The target is caffeine-induced death protein 2 from Mucorales, possibly a single domain of it.

Target sequence: MTDTPLNASTCYNLSFFKEMMKELRRVDDNIILRLNGTDTHSENACGDFFSQLSAAYKKRDDAIDYCLKVMDDELDRKNKLLQEDPDDYDTQSSIFSDETKRRMINNERMVEEAVRERTFQVFKNKCRVFDVSSLQAKK

Starting minibinder: MSEEEEEEKKERRIKILKEMIEENERDEEKLEKKYPPNDDSLKELKKELIEEIEDLKYLLKLIQ

All structures, and all verdicts on whether a swap strengthens, weakens or maintains binding, are computed rather than measured.

Is predicted binding diminished in the Met20Thr+Leu31Glu variant of the starting binder, our first template? Yes, greatly. In the template's first helix, Met20 rests against the target's Asn107 and Met110, and Leu31 against its Phe96. The variant has no reliable bound structure. Making these nonpolar side chains polar or charged probably costs hydrophobic contact, though the two effects cannot be separated.

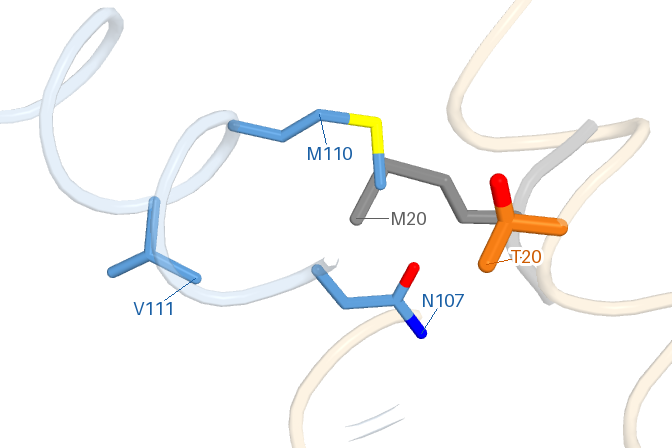
Met20Thr is shown with the old side chain in gray, the new one in orange, and the target's Asn107, Met110 and Val111 in blue. Here and below, any dashes link polar atoms that lie close in one sampled model; the text counts only contacts that most of the models share.

What happens to predicted affinity when Met20His is introduced into the binder? It falls sharply. Histidine touches the target's Asn107 and hydrogen-bonds to it, but loses Met110, which the binder's Leu17 now contacts. A stiff, polar ring seems a poor substitute for a flexible, oily chain here, even with an added hydrogen bond.

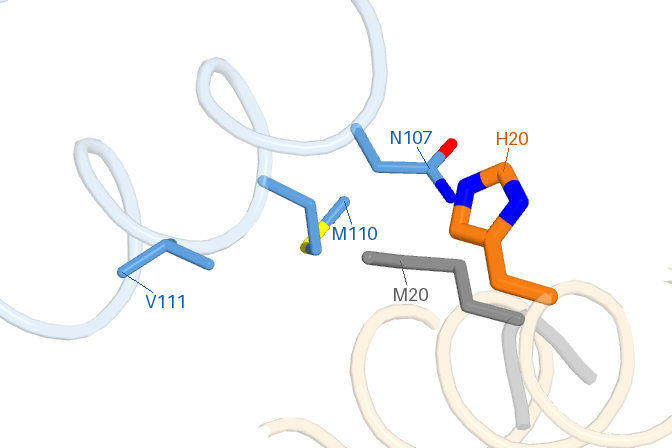
Met20His is shown beside the target's Asn107, Met110 and Val111.

Would Glu6Ala make the modelled binder worse or better? Neither, to any clear degree, so the template stays. Glu6, early in the first helix, only grazes the target's Gln121, and alanine makes no lasting contact. There is apparently little to lose here.

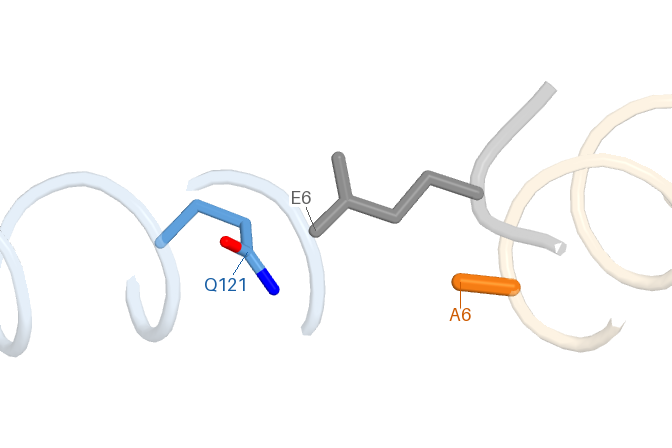
Glu6Ala is shown with the target's Gln121.

Does the Glu48Pro variant retain, exceed or fall short of the template's predicted binding? It falls far short. Glu48, in the second helix, lies against the target's Leu14 and hydrogen-bonds to its backbone. Proline gives this up and touches the target's Met104 instead. The binder's Tyr35 also loses the target's Ser93 and Phe96, and its Leu45 loses Ser97. Proline lacks a backbone amide hydrogen and may distort the helix, which would explain the wider disturbance.

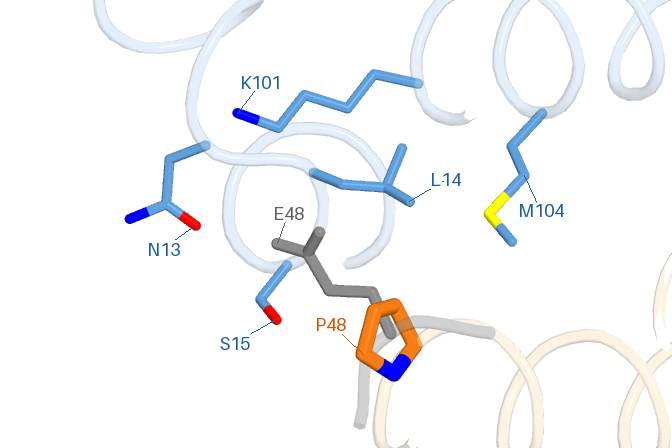
Glu48Pro is shown among the target's Leu14, Ser15, Lys101 and Met104.

Is computed binding diminished in the Arg13Met+Pro36His+Leu45Tyr variant? Yes, severely, and no convincing complex emerges. In the template, Arg13 forms a salt bridge with the target's Glu113 and lies against Ala114 and Glu117, while the loop residue Pro36 brushes the target's Tyr89. Leu45, in the second helix, nestles among the target's Phe96, Ser97, Thr100 and Lys101. Tyrosine may be too bulky there, but the removed charge or altered loop could also matter.

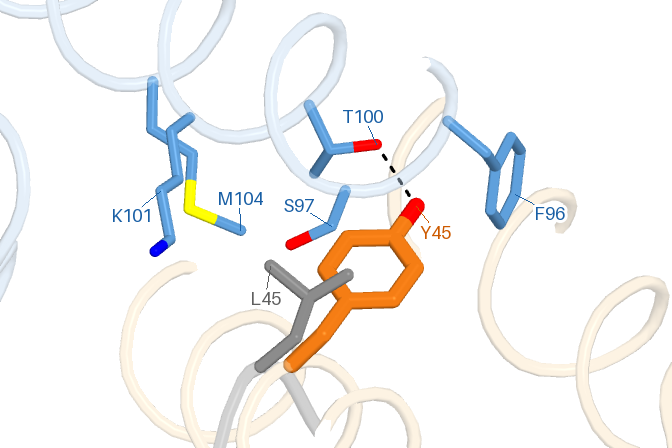
Leu45Tyr is shown among the target's Phe96, Ser97, Thr100, Lys101 and Met104.

What happens to expected affinity when Asp55Glu is introduced? It rises, and this design becomes the template. Asp55, in the second helix, lies against the target's Lys18 and forms salt bridges with it and Lys22. Glutamate keeps just the Lys18 bridge, and the binder's Glu51 loses its hydrogen bond to the target's Ser15. The longer side chain may reach more comfortably, and glutamate generally suits helices better, but the contacts alone do not explain the gain.

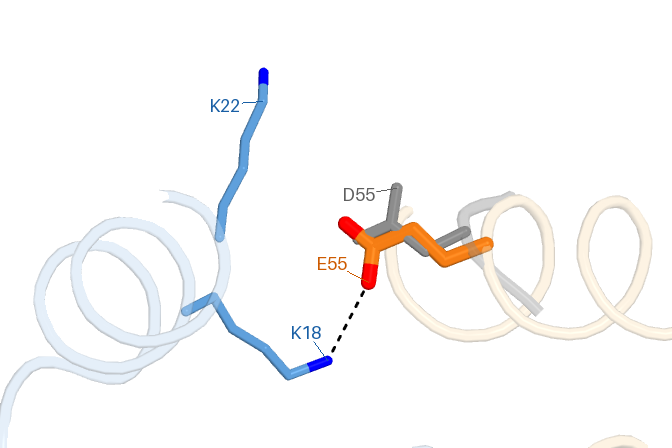
Asp55Glu is shown with the target's Lys18 and Lys22.

Would Asn24Asp+Leu49Met+Leu56Tyr make predicted binding worse or better? Worse. Locally each swap looks reasonable: Asp24 turns a hydrogen bond with the target's Arg103 into a salt bridge, Met49 keeps leucine's contacts with Thr100 and Met104, and Tyr56 settles against Val111, which leucine only skimmed. The binder's Glu48 also gains the target's Ser15. However, its Leu45 loses the target's Lys101, and its Glu52 no longer hydrogen-bonds to Asn107. The second helix may sit less well, though no single swap can be blamed.

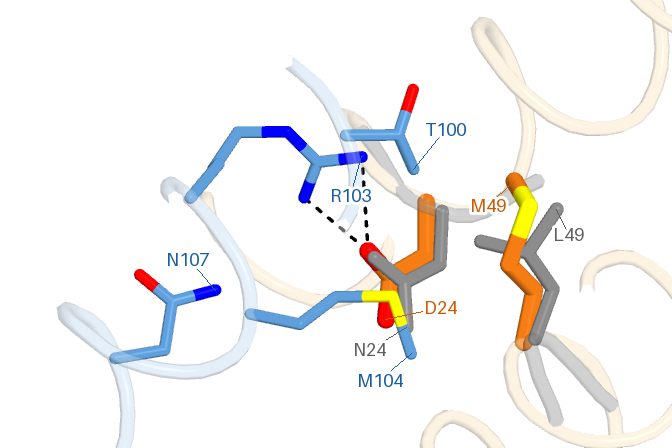
Leu49Met and Asn24Asp are shown with the target's Thr100, Arg103, Met104 and Asn107.

Does Ile16Leu+Leu42Phe retain, exceed or fall short of the template's computed binding? It falls short by a wide margin. Leu16 contacts the target's Met110 as isoleucine does, and Phe42, in the second helix, presses on the target's Ser93, which leucine hardly reaches. Meanwhile the binder's Leu45 loses the target's Phe96. The new ring may prop the helix away, although the changed shape at position 16 could contribute.

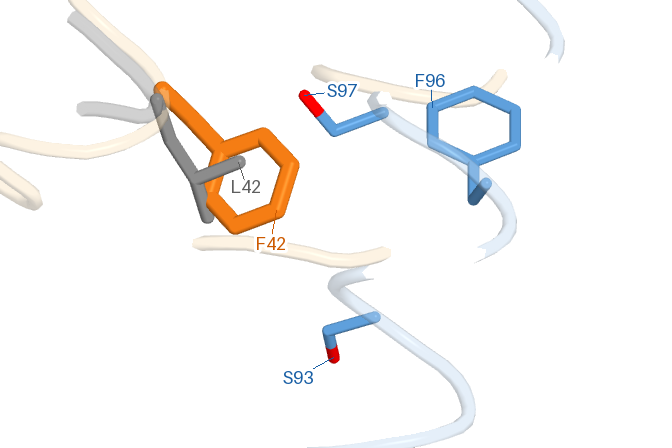
Leu42Phe is shown beside the target's Ser93, Phe96 and Ser97.

Is predicted binding diminished in the Leu49Phe variant? Yes, greatly. Like leucine, phenylalanine lies on the target's Thr100 and Met104. Farther off, the binder's Tyr35 loses the target's Tyr89 and Ser93, while its Lys34 gains Phe96. That rearrangement suggests the ring fits only by shifting the binder, so a larger hydrophobic side chain need not pack better.

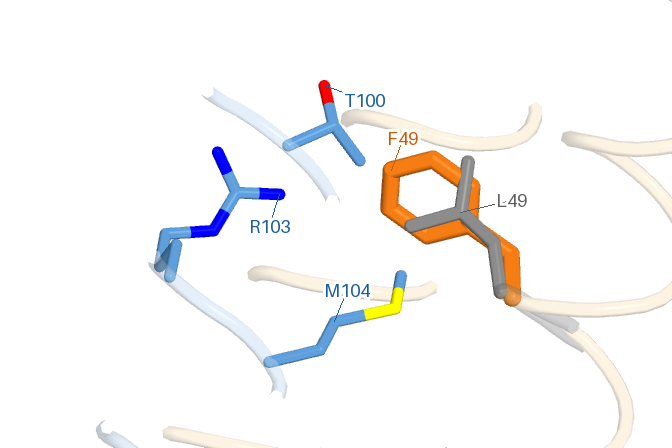
Leu49Phe is shown with the target's Thr100, Arg103 and Met104.

What happens to modelled affinity when Leu31Ala+Glu52Gln is introduced? It rises, and both swaps enter the template. Glu52, in the second helix, has a salt bridge with the target's Lys18 but sits near the like-charged Glu108. Neutral glutamine gives up that bridge, keeps the Met104 contact and Asn107 hydrogen bond, and adds hydrogen bonds to Glu108 and the Met104 backbone. Ala31 still touches the target's Phe96. Nearby, the binder's Lys34 gains Phe96 and a backbone hydrogen bond to Tyr89, while its Tyr35 trades contact with those rings for a hydrogen bond to the Ser93 backbone. Replacing repulsion with hydrogen bonding is a plausible reason for the gain, but neither swap is tested alone.

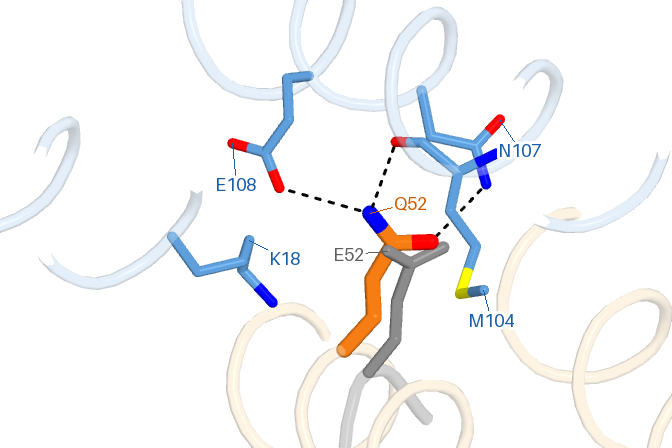
Glu52Gln is shown among the target's Lys18, Met104, Asn107 and Glu108.

Would Met20Pro make the binder worse or better in prediction? Much worse. Proline keeps the target's Asn107 but, like histidine, loses Met110. Although the binder's Tyr35 regains Phe96, its Lys9, Arg13 and Glu51 lose their respective contacts with the target's Glu117, Ala114 and Ser15. A kink in the first helix probably compounds the loss of methionine's reach.

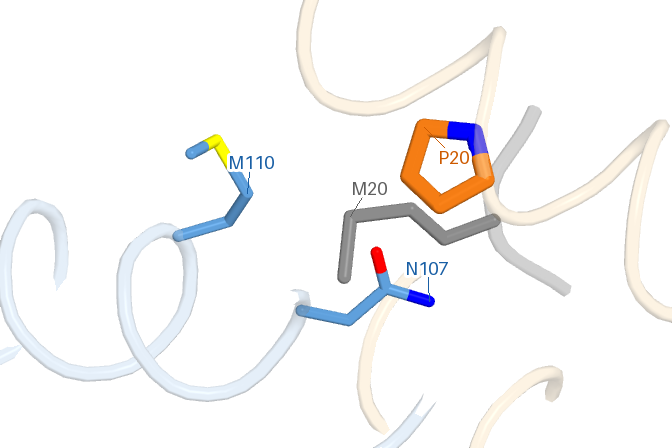
Met20Pro is shown with the target's Asn107 and Met110.

Does Ile21Met+Glu28Met+Tyr35Ile retain, exceed or fall short of the template's predicted binding? It exceeds it, and all three swaps are carried forward. Positions 21 and 28, in the first helix, make no persistent target contact before or after. In the loop, Tyr35 touches the target's Ser93 and hydrogen-bonds to its backbone, whereas isoleucine lies against Phe96. Covering that aromatic ring may help, but the methionines could also act through the binder's own fold.

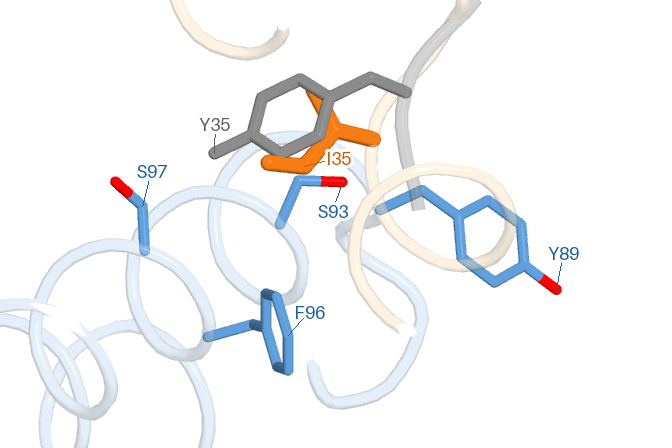
Tyr35Ile is shown with the target's Tyr89, Ser93, Phe96 and Ser97.

Is expected binding diminished in the Glu6Lys variant? No, it is about the same, and the template stands. The binder's Glu6 now lies near the target's Glu117, so reversing its charge might seem useful. Yet lysine finds no stable partner, and any repulsion relieved at this edge is probably weak.

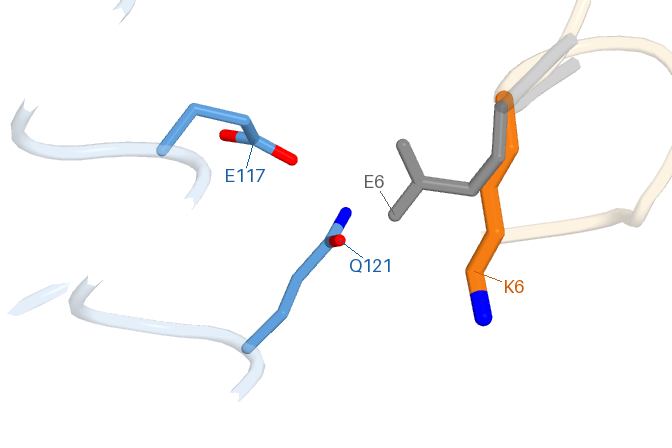
Glu6Lys is shown with the target's Glu117 and Gln121.

What happens to predicted affinity when Glu23Arg+Leu45Tyr+Gln52Asn is introduced? It falls steeply, leaving no trustworthy bound arrangement. Glu23, in the first helix, forms a salt bridge with the target's Arg103, which arginine would be expected to repel. Tyrosine may again crowd Leu45's site, and asparagine may be too short for Gln52's hydrogen bonds. Any of these could be responsible.

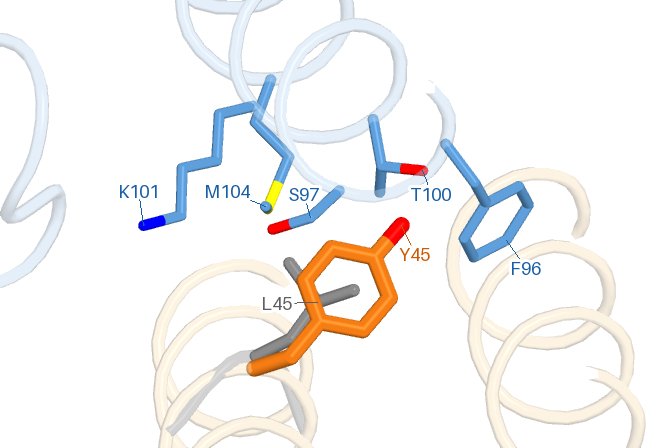
Leu45Tyr, with the variant laid onto the earlier design's pose, is shown among the target's Phe96, Ser97, Thr100, Lys101 and Met104.

Would Glu23Gln+Gln52Met make computed binding worse or better? Far worse. Gln23 still lies against the target's Arg103 but cannot form the salt bridge. Met52 loses glutamine's hydrogen bonds and only skims the target's Lys18, Met104, Asn107, Glu108 and Val111. Both sites seem to need specific polar partners, though their shares of the loss are unknown.

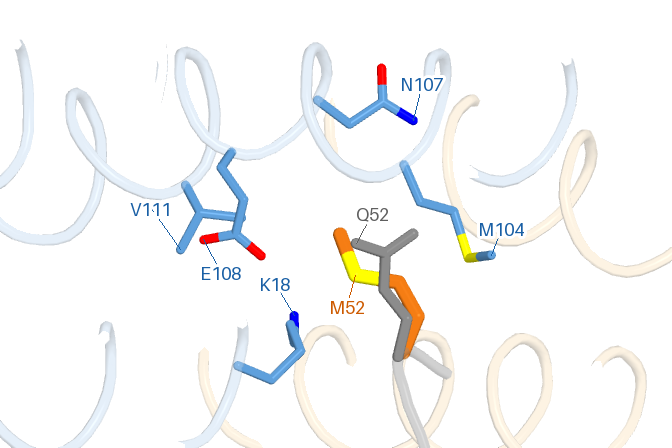
Gln52Met is shown among the target's Lys18, Met104, Asn107, Glu108 and Val111.

Does Glu6His+Lys47Glu retain, exceed or fall short of the template's modelled binding? It roughly retains it, and neither swap is adopted. His6 removes the negative charge near the target's Glu117 without gaining a contact. Lys47, in the second helix, only brushes the target's Ser15, and glutamate loses even that. Both positions appear peripheral.

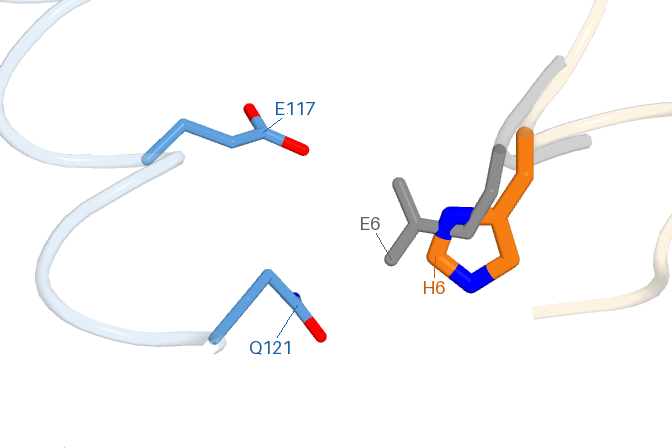
Glu6His is shown with the target's Glu117 and Gln121.

The best design overall carries Ile21Met+Glu28Met+Leu31Ala+Tyr35Ile+Glu52Gln+Asp55Glu. It is predicted to bind far better than the starting binder, with a confidently modelled interface.

Its sequence: MSEEEEEEKKERRIKILKEMMEENERDMEKAEKKIPPNDDSLKELKKELIEQIEELKYLLKLIQ

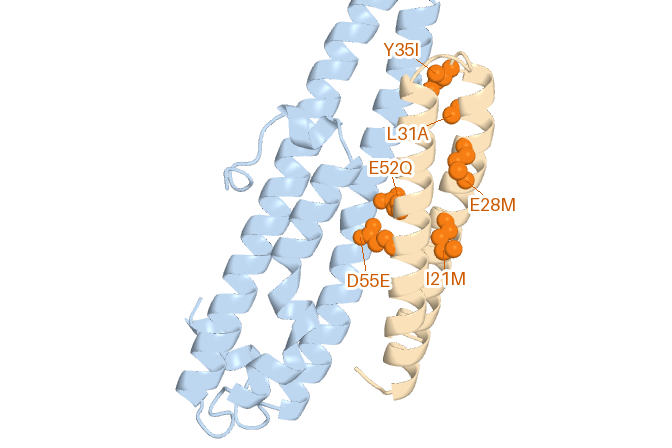
The final complex is shown with the target in pale blue, the binder in pale orange, and side chains that differ from the start as orange spheres.

Against this target, the predictions favor two unbroken helices with well-fitted aliphatic side chains: the binder's Met20 and Ile16 on the target's Met110, Leu45 between Phe96 and Lys101, Leu49 on Thr100 and Met104, and Ala31 and Ile35 on Phe96. They also favor matched polar groups. The binder's Glu23, Asn24 and Asp27 engage the target's Arg103, Glu48 bonds to the Leu14 backbone, and neutral Gln52 bonds to Asn107, Glu108 and the Met104 backbone. Glutamate is preferred to aspartate at binder position 55, where it pairs with the target's Arg25 in the final model. Position 6 tolerates varied side chains.

The predictions disfavor proline at binder positions 20 and 48, histidine at 20 and phenylalanine at 49. Less certainly, since these swaps come only in combinations, they argue against aromatic rings at 42 and 45, losing the negative charge at 23, and replacing Gln52 with a shorter or nonpolar residue.